# Fitting an antibody to a streptococcal GDSL-like lipase/acylhydrolase

This site on a Streptococcus GDSL-like lipase/acylhydrolase mixes exposed hydrophobic side chains with histidines and charges of both signs. An antibody Fv must cover the greasy patches while replacing the hydrogen bonds that polar groups make with water. Every structure and binding effect here is computed, not measured.

Target: MEIRKHDRIVFFGDSITEWGCDKSNPDSLGHGYVSIVAADLLDRSPELELHFYNRGVGGDKVQDLLNRVGDCLSCQPDAVILMVGINYVWHLVGKDGFAS

Starting Fv: VH: QVQLVQSGAEVKKPGSSVKVSCKASGYTGTNLRIHWVRQAPGQGLEWIGYILISFGYTEYNQNFKDKATITADESTNTAYMELSSLRSEDTAFYFCARFHSALDYWGQGTTVTVSS VL: DIQLTQSPSSLSASVGDRVTMSCKSSQSLYHTTNKVSYLAWYQQKPGKAPKLLIYWADRLESGVPSRFSGSGSGTDFTLTISSLQPEDIATYYCHQNRYGNTFGGGTKLEIK

The two are predicted to dock like this:
């Protein structure tokens, strides 16, 4: 798995992913792990100029995420970081794609 | 270097349909994202829609939802756009383009001519 | 739906001139977290596909001559050619990808 120049990274998940997001501003990353991971990636590889999107929704379960996968994919991601409940999965959209 | 090669020019009668292909080669990156753009003779560029090839996920300009159908074959890195119920006003150049930051690589264009 | 308005619709200038053209968006294209505006500029010569010049409002695409530059943020954007060359005869389009996708109407550039 490799993050590349100008990759678009979408965080998708439940309340832990949404935590602290400004509901009036879809650009918000919130104040939880999403903002920490985004800042770390930018600090480690500023030359890649990565772009970040938060599509977390509080209370969502796996089926709810499946029903709204369009909210994630409409960001045209290169990578998706999925977190549901206390478990999470790092998934980069590349040769294997999101569905793998 | 990414290259997008489109299928050849088409001459069609009103009421028929046409399917334009866009084959990507030299792609080494993430999910291939292909947009389709129309340009009527002497007119500007008009966005039709896009596909995320690995997901089959599409978005359309509202004006083209009943006209265009975008599909893909991931195994060949080829996107397709089908135009249905052709009318003379569908006569145009049709371009495909890859999205990464912006529309950075463009196909050569496919002329579709609709005449009786 | 976002509207992009380009002005002027046509423009004539001499070789060596500084040329500017405008693109205005009906809504802000600025992303407050990613800190860029999702606005691109394309050059299209007759009978050819468009060519990307500028992405994210002010980033020069690789291989594009440095006489091209983009500026602006939010709703008002400018493409500048610092010293016009004969090969710059083209129509120039802006394009936004923050909320769906929209092209501007174009600015046709001619050499006097």
């Amino acid at each position: 798995m490799e993050i590349r120049k100008h990759d678009r990274i979408v965080f998708f998940g439940d309340s832990i992913t949404e935590w602290g997001c400004d509901k009036s501003n879809p650009d918000s990353l919130g104040h939880g792990y999403v903002s920490i991971v985004a800042a770390d990636l930018l600090d480690r590889s500023p030359e890649l100029e990565l772009h970040f999107y938060n599509r977390g929704v509080g209370g969502d379960k796996v089926q709810d995420l499946l029903n709204r996968v369009g909210d994630c994919l409409s960001c045209q991601p290169d990578a998706v970081i999925l977190m549901v409940g206390i478990n999470y999965v790092w998934h980069l959209v590349g040769k294997d794609g999101f569905a793998s | 270097q990414v290259q997008l090669v489109q299928s050849g020019a088409e001459v069609k009668k009103p009421g028929s349909s046409v399917k334009v292909s866009c084959k990507a080669s030299g792609y080494t990156g993430t999910n291939l994202r292909i947009h389709w753009v129309r340009q009527a003779p002497g007119q500007g560029l008009e966005w039709i829609g896009y596909i995320l090839i690995s997901f089959g996920y599409t978005e359309y300009n509202q004006n083209f939802k009943d006209k265009a159908t975008i599909t893909a074959d991931e195994s060949t890195n080829t996107a397709y756009m089908e135009l249905s119920s052709l009318r003379s006003e569908d006569t145009a150049f049709y371009f495909c383009a890859r999205f990464h930051s912006a529309l950075d690589y463009w196909g050569q264009g496919t002329t579709v001519t609709v005449s009786s | 739906d976002i509207q992009l308005t380009q002005s002027p619709s046509s423009l004539s200038a001499s070789v060596g001139d500084r040329v500017t053209m405008s693109c205005k968006s009906s809504q802000s294209l600025y992303h407050t977290t990613n800190k860029v505006s999702y606005l691109a500029w394309y050059q299209q010569k007759p009978g050819k596909a468009p060519k990307l010049l500028i992405y994210w409002a002010d980033r020069l695409e690789s291989g594009v001559p440095s006489r091209f530059s983009g500026s602006g943020s939010g709703t008002d954007f400018t493409l500048t050619i610092s010293s016009l060359q004969p090969e710059d005869i083209a129509t120039y389009y802006c394009h936004q990808n923050r909320y769906g996708n929209t092209f501007g109407g174009g600015t046709k550039l001619e050499i006097k």

Numbering is sequential along each chain. Antibody residues are marked heavy or light, and all others belong to the target. Each mutant is built on, and compared with, the best design so far, the incumbent.

## Heavy F55Y and heavy Y57Q

In CDR-H2, heavy F55 touches L73, V93 and F98, while heavy Y57 lies against helical G70, L73 and S74. Predicted affinity decreases. The new tyrosine meets V93 and G94, the glutamine reaches only L73, and heavy R33 loses its salt bridge to D78. Poorer helix coverage may contribute.

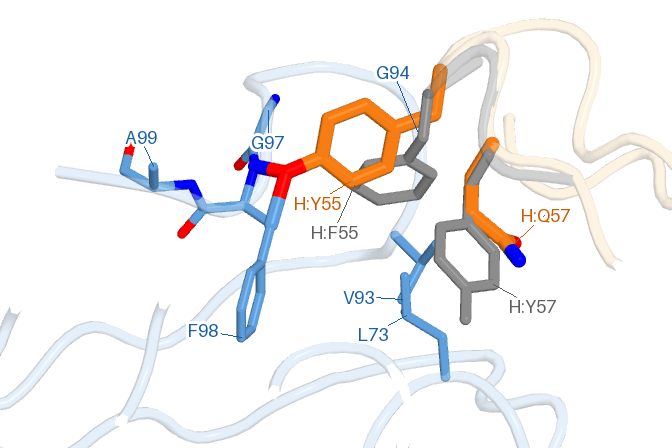
Heavy F55Y and Y57Q near L73, V93 and G94, with old side chains gray, new ones orange and target residues blue. Throughout, dashed lines are the polar contacts of just the one model drawn; a bond that most other predictions lack is treated as absent in the text.

## Heavy Y57N and light N34S

Heavy Y57 covers the helix, while light N34, in CDR-L1, touches H51 and hydrogen-bonds to the F52 backbone. Predicted affinity decreases sharply, and no reliable pose emerges. Both replacements are smaller and may leave gaps.

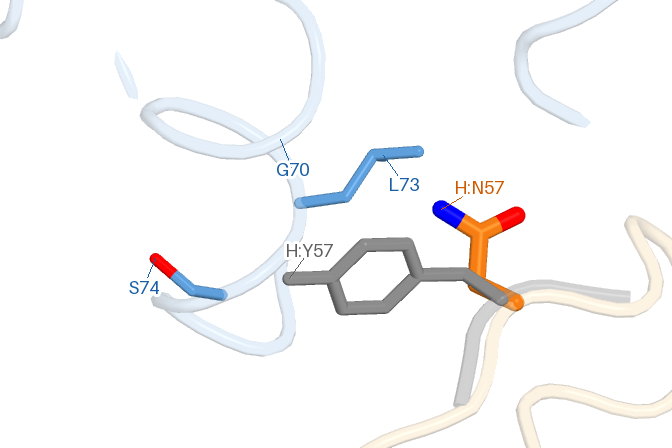
Heavy Y57N beside G70, L73 and S74.

## Heavy Y50T and light Y38L

Heavy Y50 rests against Q76, and light Y38 hydrogen-bonds to H51 and Y53. The mutant shows a large decrease in predicted affinity and cannot be placed with confidence. Both rings are gone, and leucine cannot hydrogen-bond through its side chain.

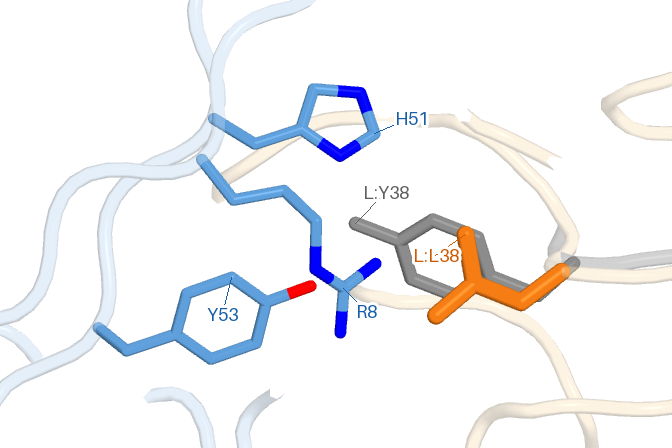
Light Y38L with R8, H51 and Y53.

## Light T32S and light R98K

Light T32 hydrogen-bonds to N25 and, through its backbone, to D27, which also forms a salt bridge with light R98 in CDR-L3. Predicted affinity increases, and this mutant becomes the incumbent. Serine keeps the hydroxyl and lysine the charge. The same interactions persist, so contacts do not explain the gain.

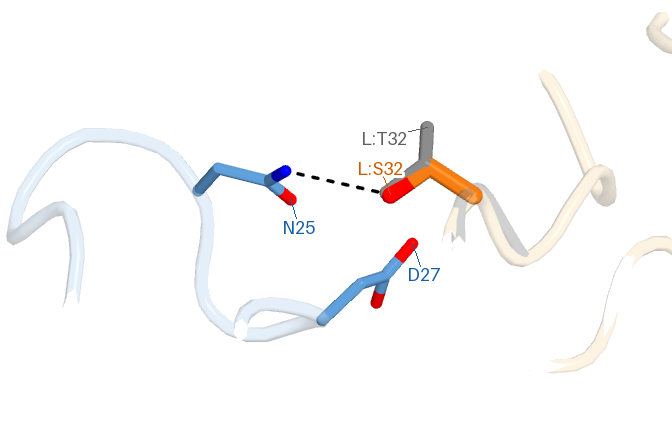
Light T32S beside N25 and D27.

## Heavy F99A and light S32Y

Heavy F99, in CDR-H3, lies against R8 and Q76, and light S32 bonds to N25 and D27. Together, the substitutions decrease predicted affinity. Alanine only grazes Q76, while tyrosine touches N25 and D27 without those hydrogen bonds. Either loss could be responsible.

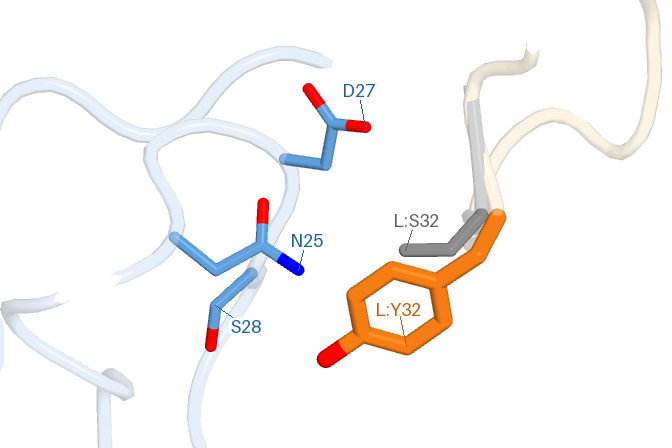
Light S32Y near N25, D27 and S28.

## Heavy L52Q, heavy Y57V and light K98F

Heavy L52 contacts L73 and Q76, heavy Y57 covers the helix and now bonds to the G70 backbone, and light K98 pairs with D27. Predicted affinity decreases steeply, leaving the pose uncertain. Hydrophobic coverage probably suffers, and phenylalanine cannot form the salt bridge.

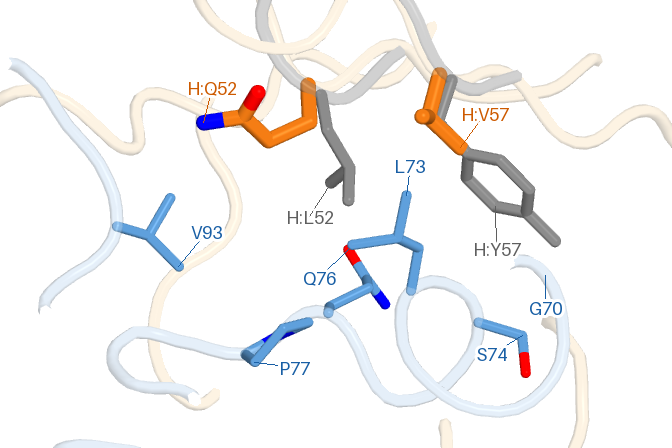
Heavy Y57V and L52Q around G70, L73, S74 and Q76.

## Light H31P and light Y38W

Light H31 touches D27 and Y53, and light Y38 bonds to H51 and Y53. A large decrease in predicted affinity follows, without a trustworthy pose. Proline may distort CDR-L1, and tryptophan offers more bulk but no hydroxyl.

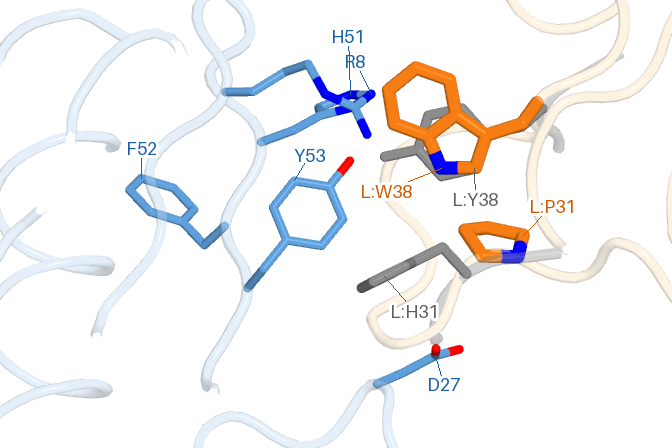
Light Y38W and H31P near D27, H51 and Y53.

## Heavy N31A and light T33D

Heavy N31, in CDR-H1, touches V93. Light T33 contacts L29 and bonds to the D27 backbone. Predicted affinity decreases greatly, and the docking is unresolved. Aspartate may be repelled by D27, although the alanine could also matter.

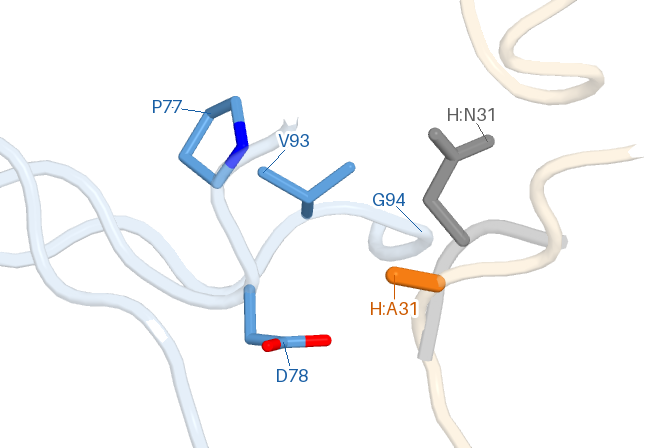
Heavy N31A near D78 and V93.

## Heavy Y57H and heavy H100N

Heavy Y57 spans G70, L73 and S74, while heavy H100 touches H6 and bonds to the K5 backbone. Here predicted affinity decreases substantially. The new histidine reaches only L73, and asparagine keeps the K5 bond but leaves H6. Heavy H35 also loses its bond to Q76. A smaller ring seems insufficient for the helix, though no mutant tests it alone.

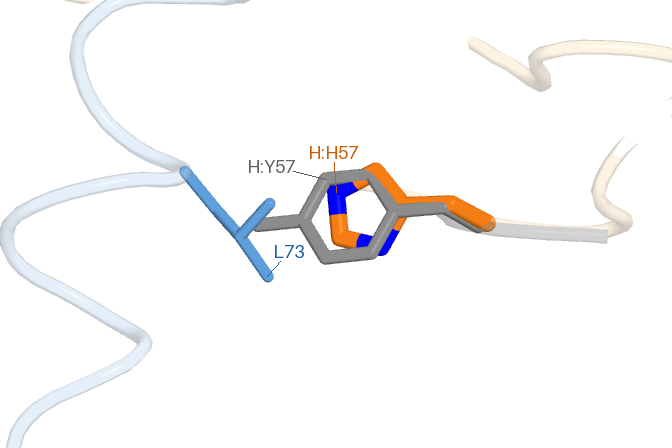
Heavy Y57H beside L73.

## Heavy S54A, light V36M and light Y38F

Heavy S54 grazes G94, light V36 touches H51, and light Y38 bonds to H51 and Y53. The combination greatly decreases predicted affinity and yields no dependable pose. Phenylalanine lacks only tyrosine's hydroxyl, suggesting that this group matters, but methionine could also crowd H51.

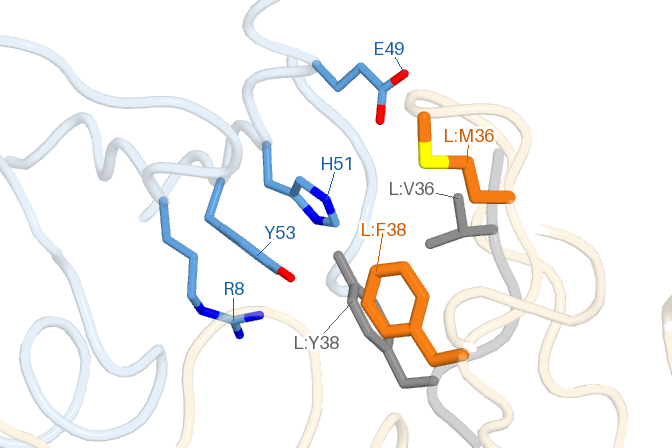
Light Y38F and V36M around H51 and Y53.

## Heavy G29L and light N97K

Heavy G29 makes no lasting target contact, and light N97 just brushes R8. Predicted affinity decreases sharply, with no convincing placement. Lysine may be repelled by R8, or leucine may disfavor a loop shape that glycine allows.

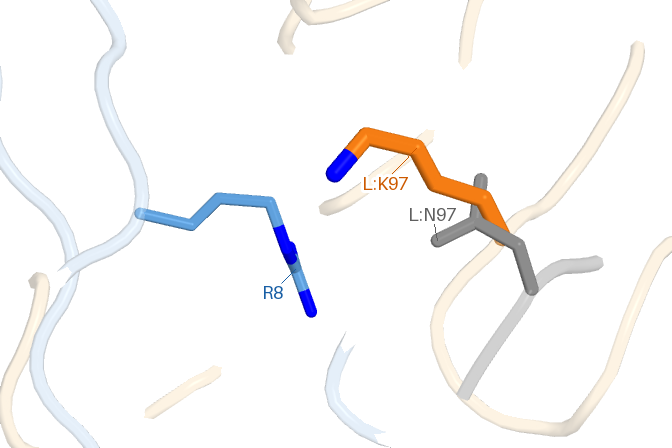
Light N97K beside R8.

## Heavy R33Y, heavy F55Y and heavy S101D

Heavy R33 contacts Q76 and pairs with D78, but sits near the like-charged R8. Heavy F55 touches L73 and V93, and heavy S101 bonds to H6. Predicted affinity increases, and all three substitutions carry forward.

Heavy Y33 lies against Q76 and P77 and bonds to the P77 backbone. Heavy Y55 touches V93 and G94 and bonds to H91 and the G94 backbone, while heavy D101 keeps the H6 bond and fits more closely. Relieved repulsion and new hydrogen bonds may outweigh the lost salt bridge. Heavy F55Y also appeared alongside heavy Y57Q, where predicted affinity decreased, so its own contribution is uncertain.

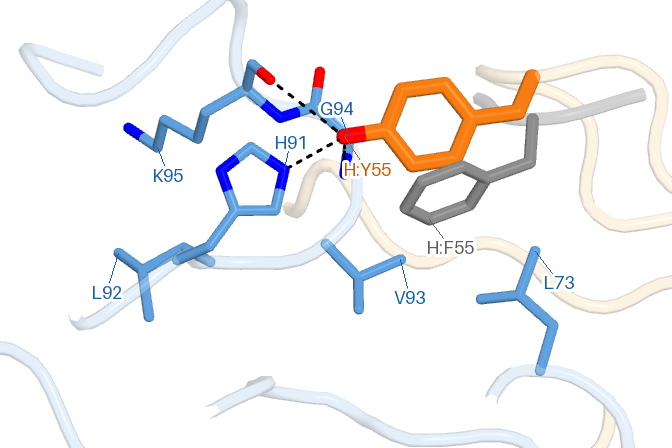
Heavy F55Y among H91, V93 and G94.

## Heavy Y50F and light T33A

Heavy Y50 touches Q76 and now bonds to the L73 backbone. Light T33 touches L29 and bonds to the D27 backbone. The result is an increase in predicted affinity, and a new incumbent. Both hydrogen bonds disappear, but the Q76 and L29 contacts survive, and heavy E59 gains contact with S74. Perhaps these hydroxyls did not repay the cost of shedding water. Unlike the earlier replacements here, phenylalanine keeps the ring and alanine adds no charge.

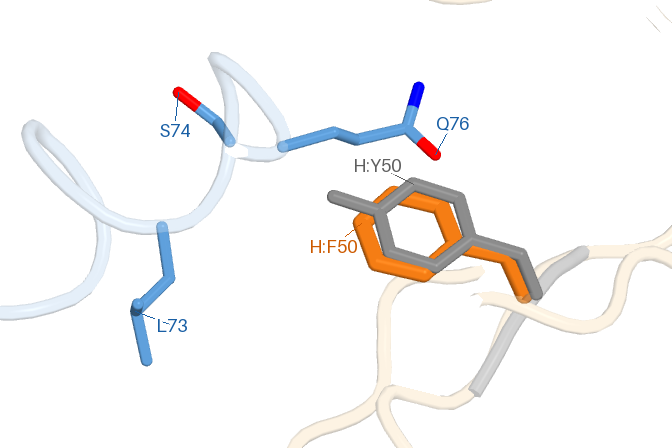
Heavy Y50F near L73, S74 and Q76.

## Heavy E59Q and light N34L

Heavy E59 touches S74, while light N34 lies against H51 and F52 and bonds to the F52 backbone. Predicted affinity decreases greatly, and the pose is unreliable. Leucine may suit this strand less well than an amide, or the lost glutamate charge may matter.

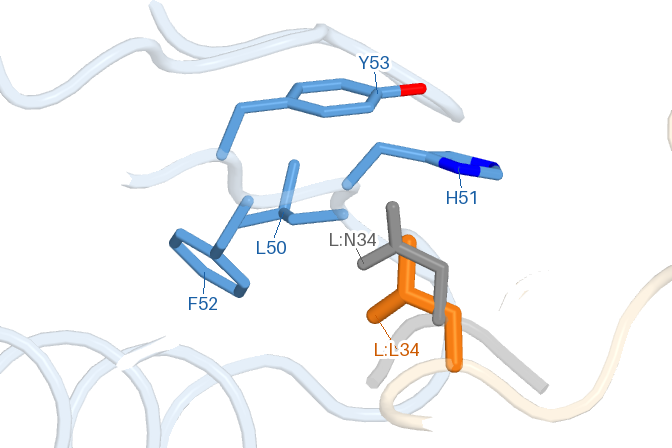
Light N34L beside H51 and F52.

## Heavy L52M and light N34Y

Heavy L52 now touches V93, and light N34 sits against H51 and F52. This pair brings a large decrease in predicted affinity. Methionine adds contact with L73, and tyrosine preserves the asparagine's contacts, including the F52 backbone bond. However, heavy Y55 loses H91 and V93, and heavy N31 loses V93. Disturbance of that patch may explain the decrease.

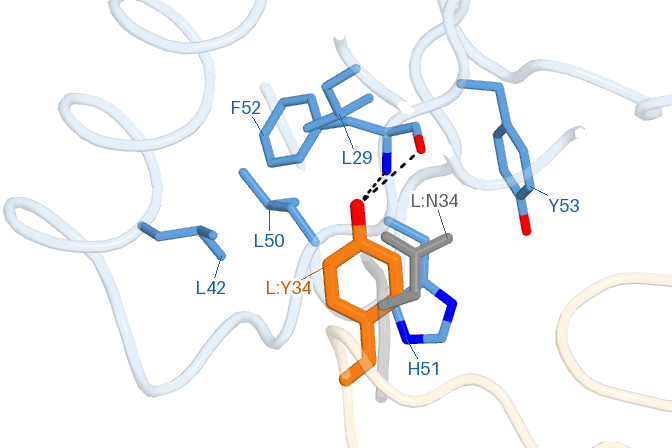
Light N34Y near L29, H51 and F52.

## What the target asks of a binder

The best design carries heavy R33Y, Y50F, F55Y and S101D with light T32S, T33A and R98K. Its modelled interface is confident, and its predicted affinity is far higher than at the start.

Final Fv: VH: QVQLVQSGAEVKKPGSSVKVSCKASGYTGTNLYIHWVRQAPGQGLEWIGFILISYGYTEYNQNFKDKATITADESTNTAYMELSSLRSEDTAFYFCARFHDALDYWGQGTTVTVSS VL: DIQLTQSPSSLSASVGDRVTMSCKSSQSLYHSANKVSYLAWYQQKPGKAPKLLIYWADRLESGVPSRFSGSGSGTDFTLTISSLQPEDIATYYCHQNKYGNTFGGGTKLEIK

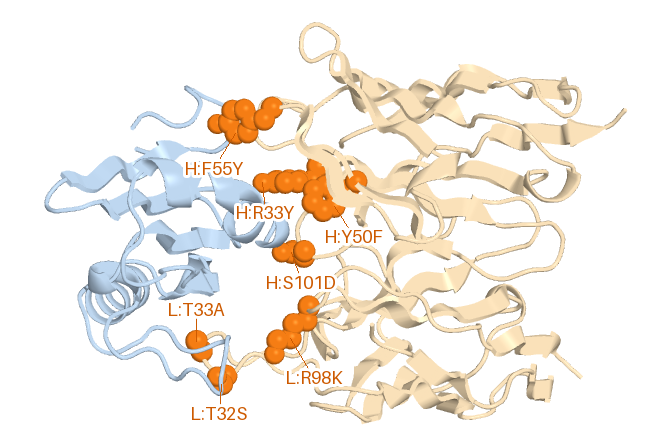
The final complex, with the target pale blue, the binder pale orange and substituted side chains as orange spheres.

Substitutions always came in groups, so preferences at single positions are inferences. On the heavy chain, the predictions favor an aromatic surface: heavy Y33, F50 and F99 around Q76, heavy Y57 over G70 and L73, and heavy Y55 with L52 against V93. Heavy H35 and D101 supply hydrogen bonds to Q76 and H6.

On the light chain, they favor light Y38 with its hydroxyl toward H51 and Y53, light N34 at the F52 backbone, small uncharged side chains at light 32 and 33, and a positive charge at light 98 for D27. Light W56 and R59, never varied, meet E49.

The predictions argue against shrinking heavy Y57, removing the rings at heavy 50 or 99, and replacing light Y38, light N34 or heavy L52. They also caution against putting an acid beside D27 or a positive charge beside R8.